The target is a bacterial CinA family protein. The site is a patch where helices, strands and loops meet, offering both hydrophobic side chains and exposed backbone groups.

Target sequence: MENTLGRLLIQKSLTIAVAESCTGGLIGHMITSVPGSSGYFMGGIISYSNQAKCGLLGVLPDTLRQYGAVSSKTAEEMAKGVREKFNTNIGVSVTGIAGPDGGSIEKPVGTVFMGIAADDKLLSLKYLFKGTREQVKQQAAEAAIENIRRYLNGDTFIPGI

The binder is a nanobody, which starts as: QVQLQESGGGLEQPGGSLRLSCATSGVTFNSFAIGWYRQAPGKQRELVATFTGPGYPKYADFVEGRFTISRDNAKNTVYLQMNGLRPEDTAVYYCHAERRRVLTGGADHYWGQGTQVTVSS

Here is the predicted structure of the unmutated complex.
């Protein structure tokens, strides 16, 4: 998964940076497990607090107030912010509720948004992953890596909600 | 917003050396390819050397180890050190930058005004 993404990024001469919240650095860990990933992975920011989202990634305070940290808008702003901060071709973000607490009827535990910023475009994807806190984190990180691979190939994303 | 300004061209004898400079603005080396092309009278513009991204540079075959591309990220400047100059190297040398598009393929291309290199015969 991450090896295939790395070969594709090298082939296309593209660079990537990541903004993580609920995944806690797991996306960066998985990407850097590939030897030579410094050739396309420029770094990332673990924006675990709202202050970090605002201060490091430029997430708007109004976005956090209106939509919350776990939202399409926040994911998009995180992806845009990390892309700009690292000056990469692609910015990727993940924000969500890994549990066991923190869910609601509207955003149950396992709710995860992913953002992608590239070519002056922003998009977001929404998922509801099942399982324990660690299983939610793992599924979110795997989905982020797989969705970038799909994005680069023009494939449809992993089905979400 | 991308601006490229070349300098360092001139007249030289065969076997001599020149160092070209390209001052950049609006270029980020993490997401742009940047390098040098040349165009001799009556010929098409051809690649000399380029950084395709954060990795190692590529050189055209005709360079044959005589030229070295380098960059100074703090000064936003790319250099072409030209040694062992030959009359065939006479051309206008252009700084070139491109940013690859992720979704559609292709790239946005940016060119400097060029600097003349003349090697006497």
């Amino acid at each position: 998964m991450e090896n295939t993404l790395g070969r594709l990024l090298i082939q296309k001469s593209l660079t990537i940076a990541v903004a993580e919240s609920c995944t806690g650095g797991l996306i960066g860990h998985m990407i850097t497990s590939v030897p030579g990933s410094s050739g396309y992975f420029m770094g990332g920011i673990i924006s675990y607090s709202n202050q970090a989202k605002c201060g490091l990634l430029g997430v708007l305070p109004d976005t956090l107030r209106q939509y919350g940290a776990v939202s399409s808008k926040t994911a998009e702003e995180m992806a845009k912010g990390v892309r700009e901060k690292f000056n990469t071709n692609i910015g990727v973000s993940v924000t969500g509720i890994a549990g066991p607490d923190g869910g609601s009827i509207e955003k149950p535990v396992g709710t995860v948004f992913m953002g992608i910023a590239a070519d002056d475009k922003l998009l977001s994807l929404k998922y509801l992953f099942k399982g324990t806190r660690e299983q939610v984190k793992q599924q979110a990180a795997e989905a982020a890596i797989e969705n970038i691979r799909r994005y680069l190939n023009g494939d449809t994303f992993i089905p979400g909600i | 917003q991308v601006q490229l300004q070349e300098s360092g061209g001139g007249l030289e004898q065969p076997g001599g050396s020149l160092r070209l400079s390209c001052a950049t603005s609006g270029v980020t080396f993490n997401s742009f390819a940047i390098g040098w092309y040349r165009q001799a009278p009556g010929k098409q513009r051809e690649l000399v050397a380029t950084f395709t991204g954060p990795g190692y540079p590529k050189y055209a075959d005709f360079v044959e180890g005589r030229f070295t591309i380098s960059r100074d990220n703090a000064k936003n400047t790319v250099y072409l050190q030209m040694n062992g100059l030959r009359p065939e190297d006479t051309a206008v040398y252009y700084c070139h930058a491109e940013r690859r598009r992720v979704l559609t393929g292709g790239a946005d291309h940016y060119w400097g005004q060029g600097t003349q290199v003349t090697v006497s015969s």

Residues are numbered sequentially along each chain, not by an antibody scheme. The binder's CDR1 loop lies against target T15, M42 and F86 through N89. CDR2 also meets target T15 and M42, while CDR3 reaches target L14, I90, A118, D119 and Y151.

Every structure and every verdict on binding here comes from prediction, not measurement. Each trial is compared with the parent, the best design so far.

## Trial 1: P54Q/V102F

Binder P54 in CDR2 rests on target T15 and M42. Binder V102 in CDR3 nestles among target L14, I90, A118, D119 and Y151, its backbone hydrogen-bonded to D119. What do two larger side chains do?

Result: The pair is predicted to be severely damaging. No reliable pose emerges. Crowding is plausible, but neither swap can be blamed alone.

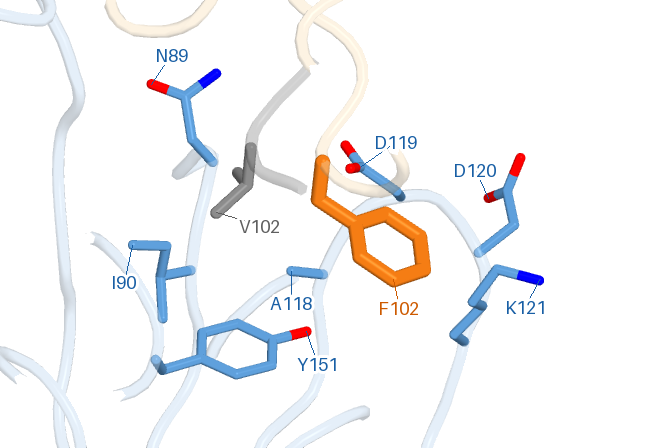
V102F laid onto the parent's pose near target I90, A118 and Y151, with the old side chain gray, the new one orange and target residues blue. Throughout, dashed lines are the polar contacts of just the one model drawn; the description keeps to bonds found in a majority of the models.

## Trial 2: T28Y

Binder T28 in CDR1 leans on target N87. How does an aromatic ring fare here?

Result: T28Y is predicted to be beneficial and joins the parent. The tyrosine still touches target N87, and binder V102 gains contact with target N89. These small differences do not clearly explain the gain.

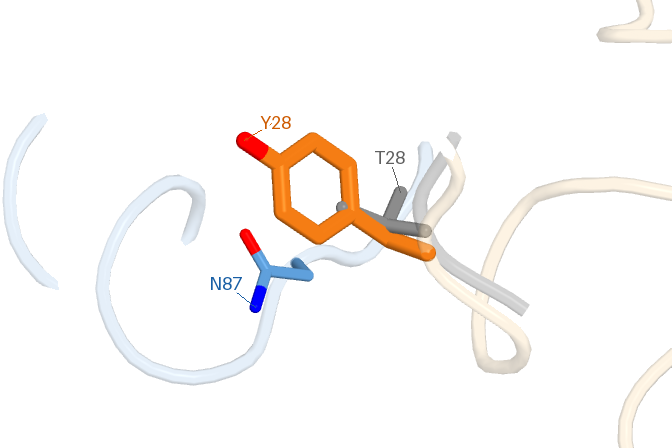
T28Y beside target N87.

## Trial 3: R101K

Binder R101 in CDR3 only grazes target D119. Does the form of its positive charge matter?

Result: Lysine is predicted to be neutral, so the parent stays. It grazes target D119 just as arginine does, suggesting little is at stake.

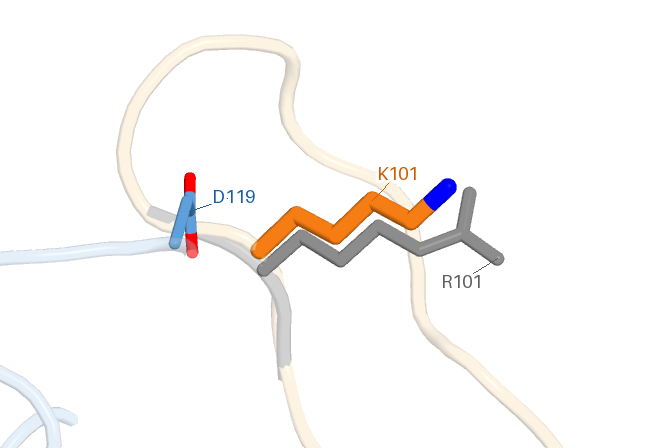
R101K beside target D119.

## Trial 4: Y56F

Binder Y56 in CDR2 has no consistent contact with the target. What happens without its hydroxyl?

Result: The swap is predicted to be harmless, but brings no gain and is not kept. Phenylalanine also stays clear of the target, which probably explains the indifference.

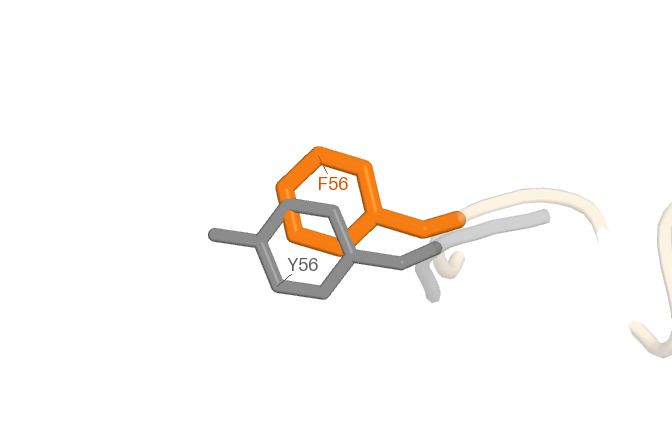
Y56F, with no target residue near enough to draw.

## Trial 5: P54I/R99V

Binder P54 sits against target T15 and M42, while binder R99 in CDR3 brushes target N89. Do branched hydrophobic residues suit these places?

Result: Together they are predicted to be highly deleterious, and the binder cannot be placed with confidence. Losing proline's rigidity may contribute, though the two swaps are not separated.

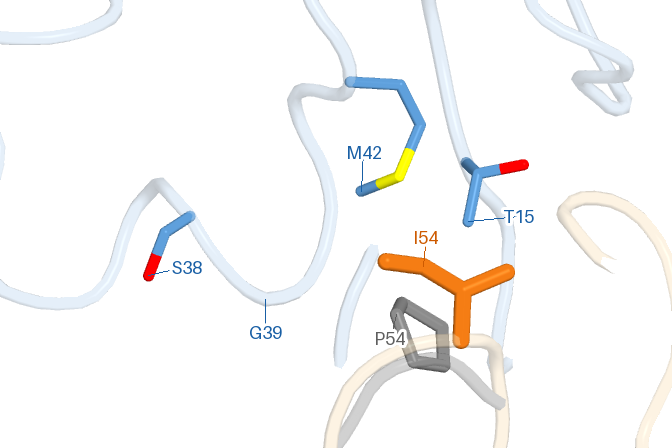
P54I near target T15, G39 and M42.

## Trial 6: V102E

Binder V102 is surrounded by target L14, N89, I90, A118, D119 and Y151. How does this pocket receive glutamate?

Result: V102E is predicted to be very harmful, leaving no dependable pose. The likely cause is the cost of burying a charge among hydrophobic side chains, next to the already negative target D119.

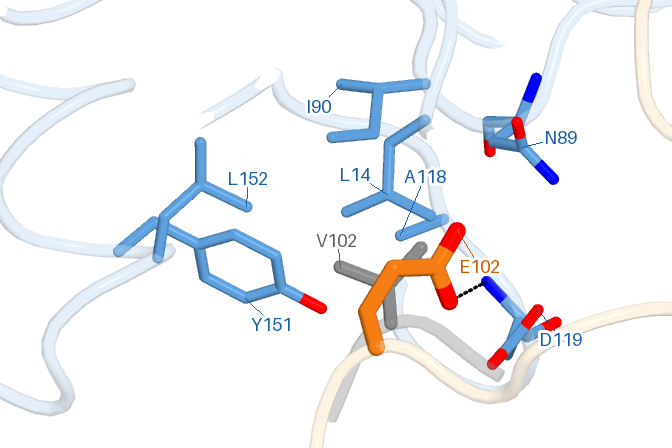
V102E among target L14, I90, D119 and Y151.

## Trial 7: R100N/L103H

In CDR3, binder R100 touches target S13. Binder L103 lies against target Y151 and hydrogen-bonds through its backbone to target D119. What follows from asparagine and histidine here?

Result: The combination is predicted to be damaging. Binder N100 hydrogen-bonds to the backbone of target K12, and binder H103 keeps leucine's contacts while adding a hydrogen bond to target Y151. Binder V102 loses touch with target N89. Perhaps the new bonds fail to repay the cost of stripping water from polar groups, but either swap could be responsible.

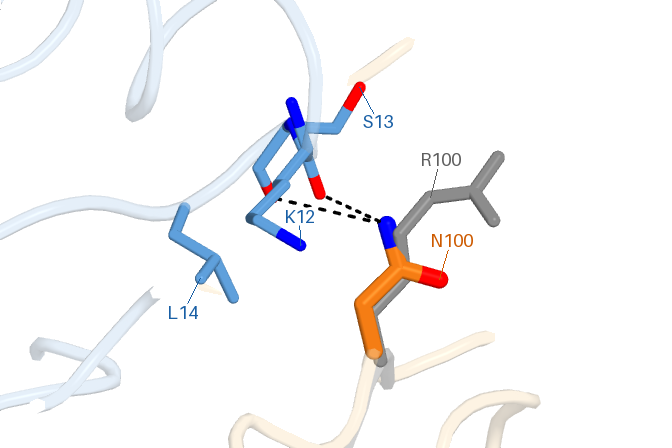
R100N near target K12, S13 and L14.

## Trial 8: R101H

Binder R101 still skims target D119. What if it becomes a shorter, mostly uncharged histidine?

Result: Histidine is predicted to be tolerated, and the parent is unchanged. The same faint contact remains, so this position seems to depend little on length or charge.

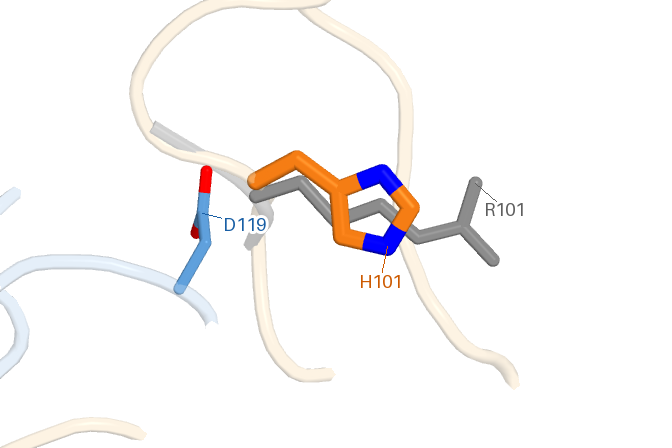
R101H beside target D119.

## Trial 9: G53P

Binder G53 in CDR2 makes no lasting target contact. What comes of trading the most flexible residue for the most constrained?

Result: Proline is predicted to be advantageous and is carried forward. It only brushes target S13, T15 and G39, but binder P54 and Y56 both now meet target G39. Binder V102 loses its contact with target N89. Proline probably shapes the loop so that its neighbors settle against the target.

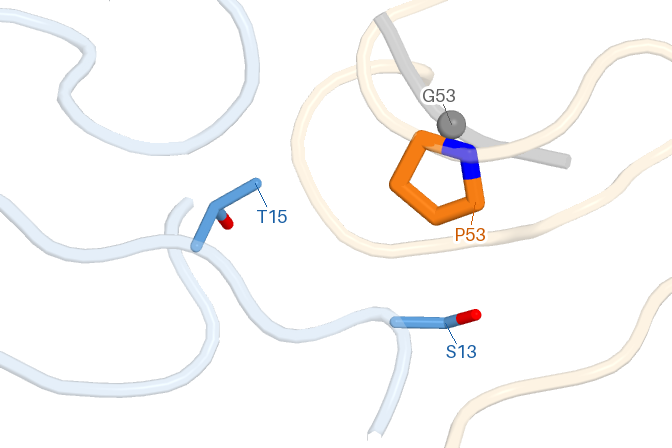
G53P near target S13 and T15.

## Trial 10: P54Y/Y56S

Binder P54 now rests on target G39 and M42, and binder Y56 on target G39. What if the tyrosine moves to position 54, leaving serine behind?

Result: This pair is predicted to be strongly deleterious. Binder Y54 touches target S13 and G39 but not M42, and binder S56 makes no steady contact. The backbone of binder S31 also loses its hydrogen bond to target N89, suggesting that the joint disturbance spreads to CDR1.

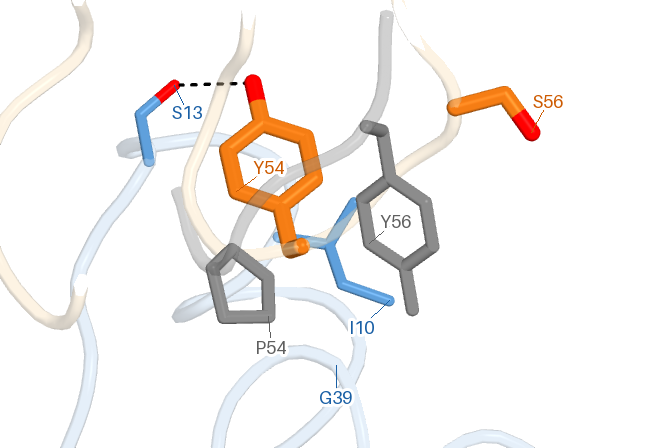
P54Y/Y56S near target I10, S13 and G39, with the parent laid onto the new pose.

## Trial 11: S31D

Binder S31 in CDR1 fits against target T88 and N89. Its hydroxyl hydrogen-bonds to the backbone of target N87, and its own backbone to target N89. How does aspartate compare?

Result: S31D is predicted to be severely harmful, with no convincing pose. Charged aspartate cannot donate a side-chain hydrogen bond as serine can, and is probably too large for this close approach.

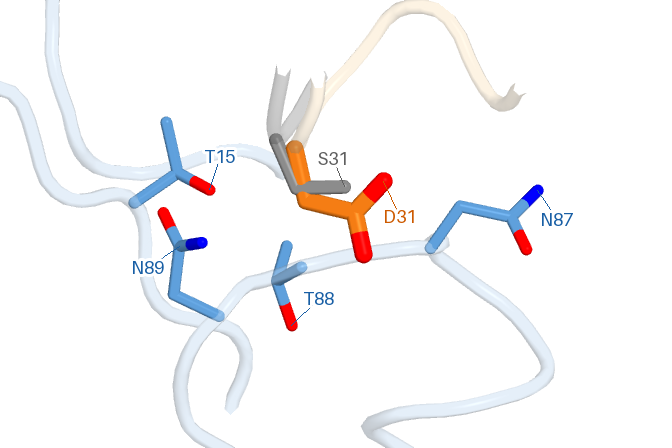
S31D near target N87, T88 and N89.

## Trial 12: P54H

Binder P54 contacts target G39 and M42. What does histidine do here as a single swap?

Result: It is predicted to be deleterious. Histidine touches target I10, S13 and G39 and hydrogen-bonds to the backbone of target L14. However, it leaves target M42, and binder Y56 parts from target G39. Proline's compact fit seems worth more than the added contacts.

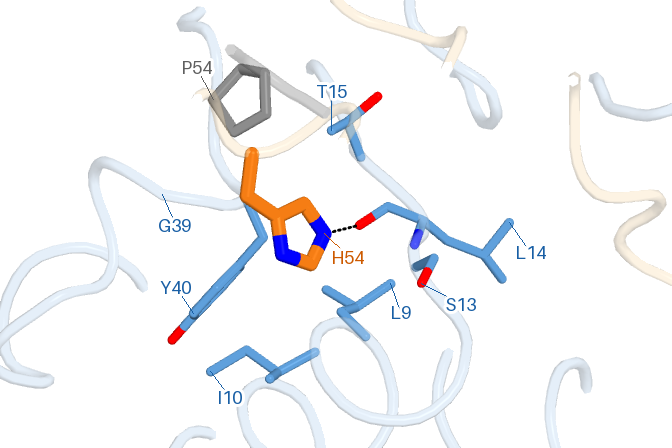
P54H near target I10, S13, L14 and G39.

## Trial 13: Y28S

Binder Y28 lies against target N87. What changes with a small serine?

Result: The swap is predicted to be neutral, and the parent keeps tyrosine. Serine also touches target N87, so the ring appears dispensable in this parent. The contacts do not explain why threonine fares less well earlier.

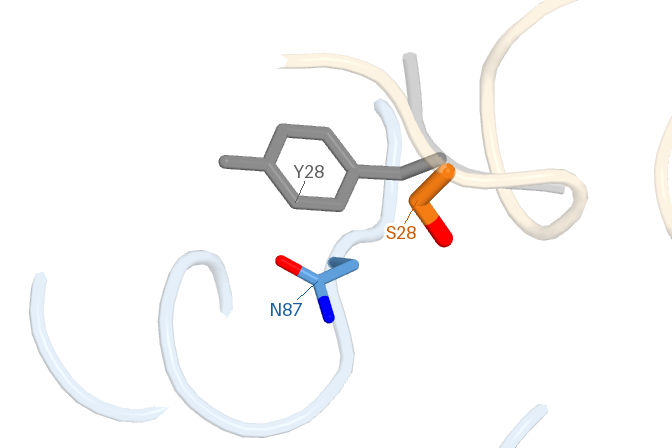
Y28S beside target N87.

## Trial 14: Y56F/L103R

Binder Y56 touches target G39. Binder L103 meets target K121 and Y151, with its backbone bonded to target D119. What happens when one loses a hydroxyl and the other becomes long and charged?

Result: The pair is predicted to be helpful, and both swaps enter the parent. Binder F56 stays on target G39. Binder R103 keeps the contacts with target D119 and Y151, trades K121 for G154, and hydrogen-bonds to the backbones of target Y151 and D155. Binder R100 gains a hydrogen bond to the backbone of target K12, and binder V102 regains target N89.

Arginine's reach toward backbone carbonyls is a plausible explanation. Still, Y56F alone is tested only before that residue meets the target, so the credit belongs to the pair.

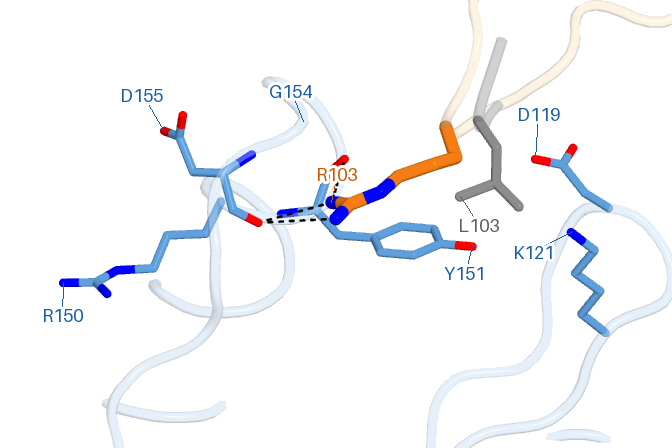
L103R near target D119, Y151, G154 and D155.

## Trial 15: T104R

Binder T104 in CDR3 makes glancing contact with target D119. What does arginine do near that acidic residue?

Result: T104R is predicted to be harmless, without gain, and is not kept. Arginine finds no steady partner and probably faces solvent.

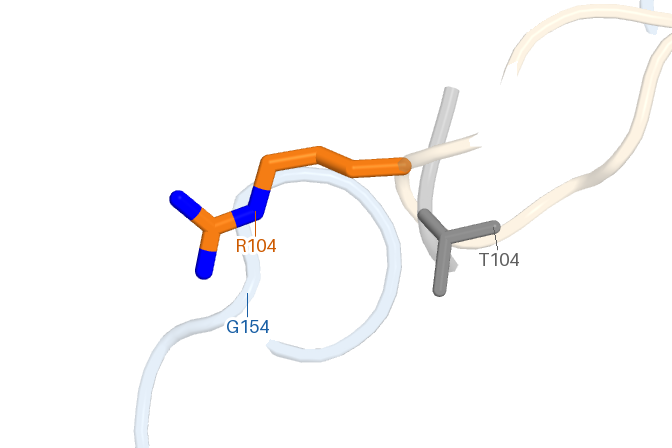
T104R near target G154.

## What this target wants

The best design carries T28Y/G53P/Y56F/L103R, a set predicted to be strongly advantageous over the start, with a confidently modelled interface.

Final sequence: QVQLQESGGGLEQPGGSLRLSCATSGVYFNSFAIGWYRQAPGKQRELVATFTPPGFPKYADFVEGRFTISRDNAKNTVYLQMNGLRPEDTAVYYCHAERRRVRTGGADHYWGQGTQVTVSS

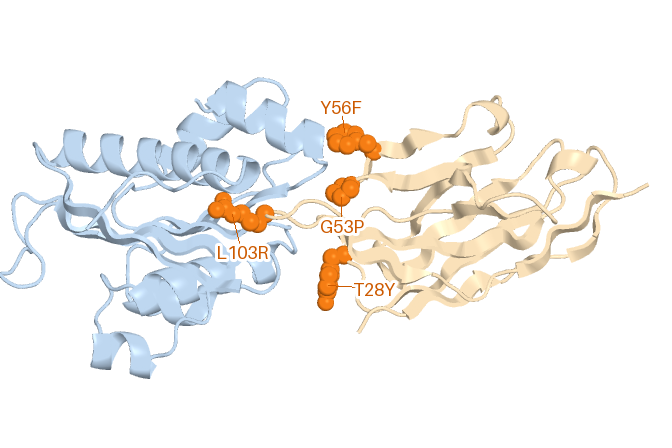
The final complex, with the target pale blue, the binder pale orange and side chains that differ from the start as orange spheres.

In CDR1, the predictions favor a small hydrogen-bond donor at binder position 31. Binder N30, never varied, bonds to target T15 and the backbone of F86, while binder position 28 accepts tyrosine or serine.

In CDR2, they favor prolines at binder positions 53 and 54, beside target T15, G39 and M42, with an aromatic ring at binder position 56 resting on target G39.

In CDR3, they favor compact, hydrophobic valine at binder position 102 and, alongside F56, an arginine at 103 that reaches the target's backbone. Binder R100 also bonds to target backbone, and binder R99 forms a salt bridge with target D120 despite the nearby positive target R83, though neither is varied alone. Binder positions 101 and 104 appear permissive.

The predictions argue against acidic residues at binder positions 31 and 102, against replacing binder P54, and against assuming that extra hydrogen bonds make a better interface.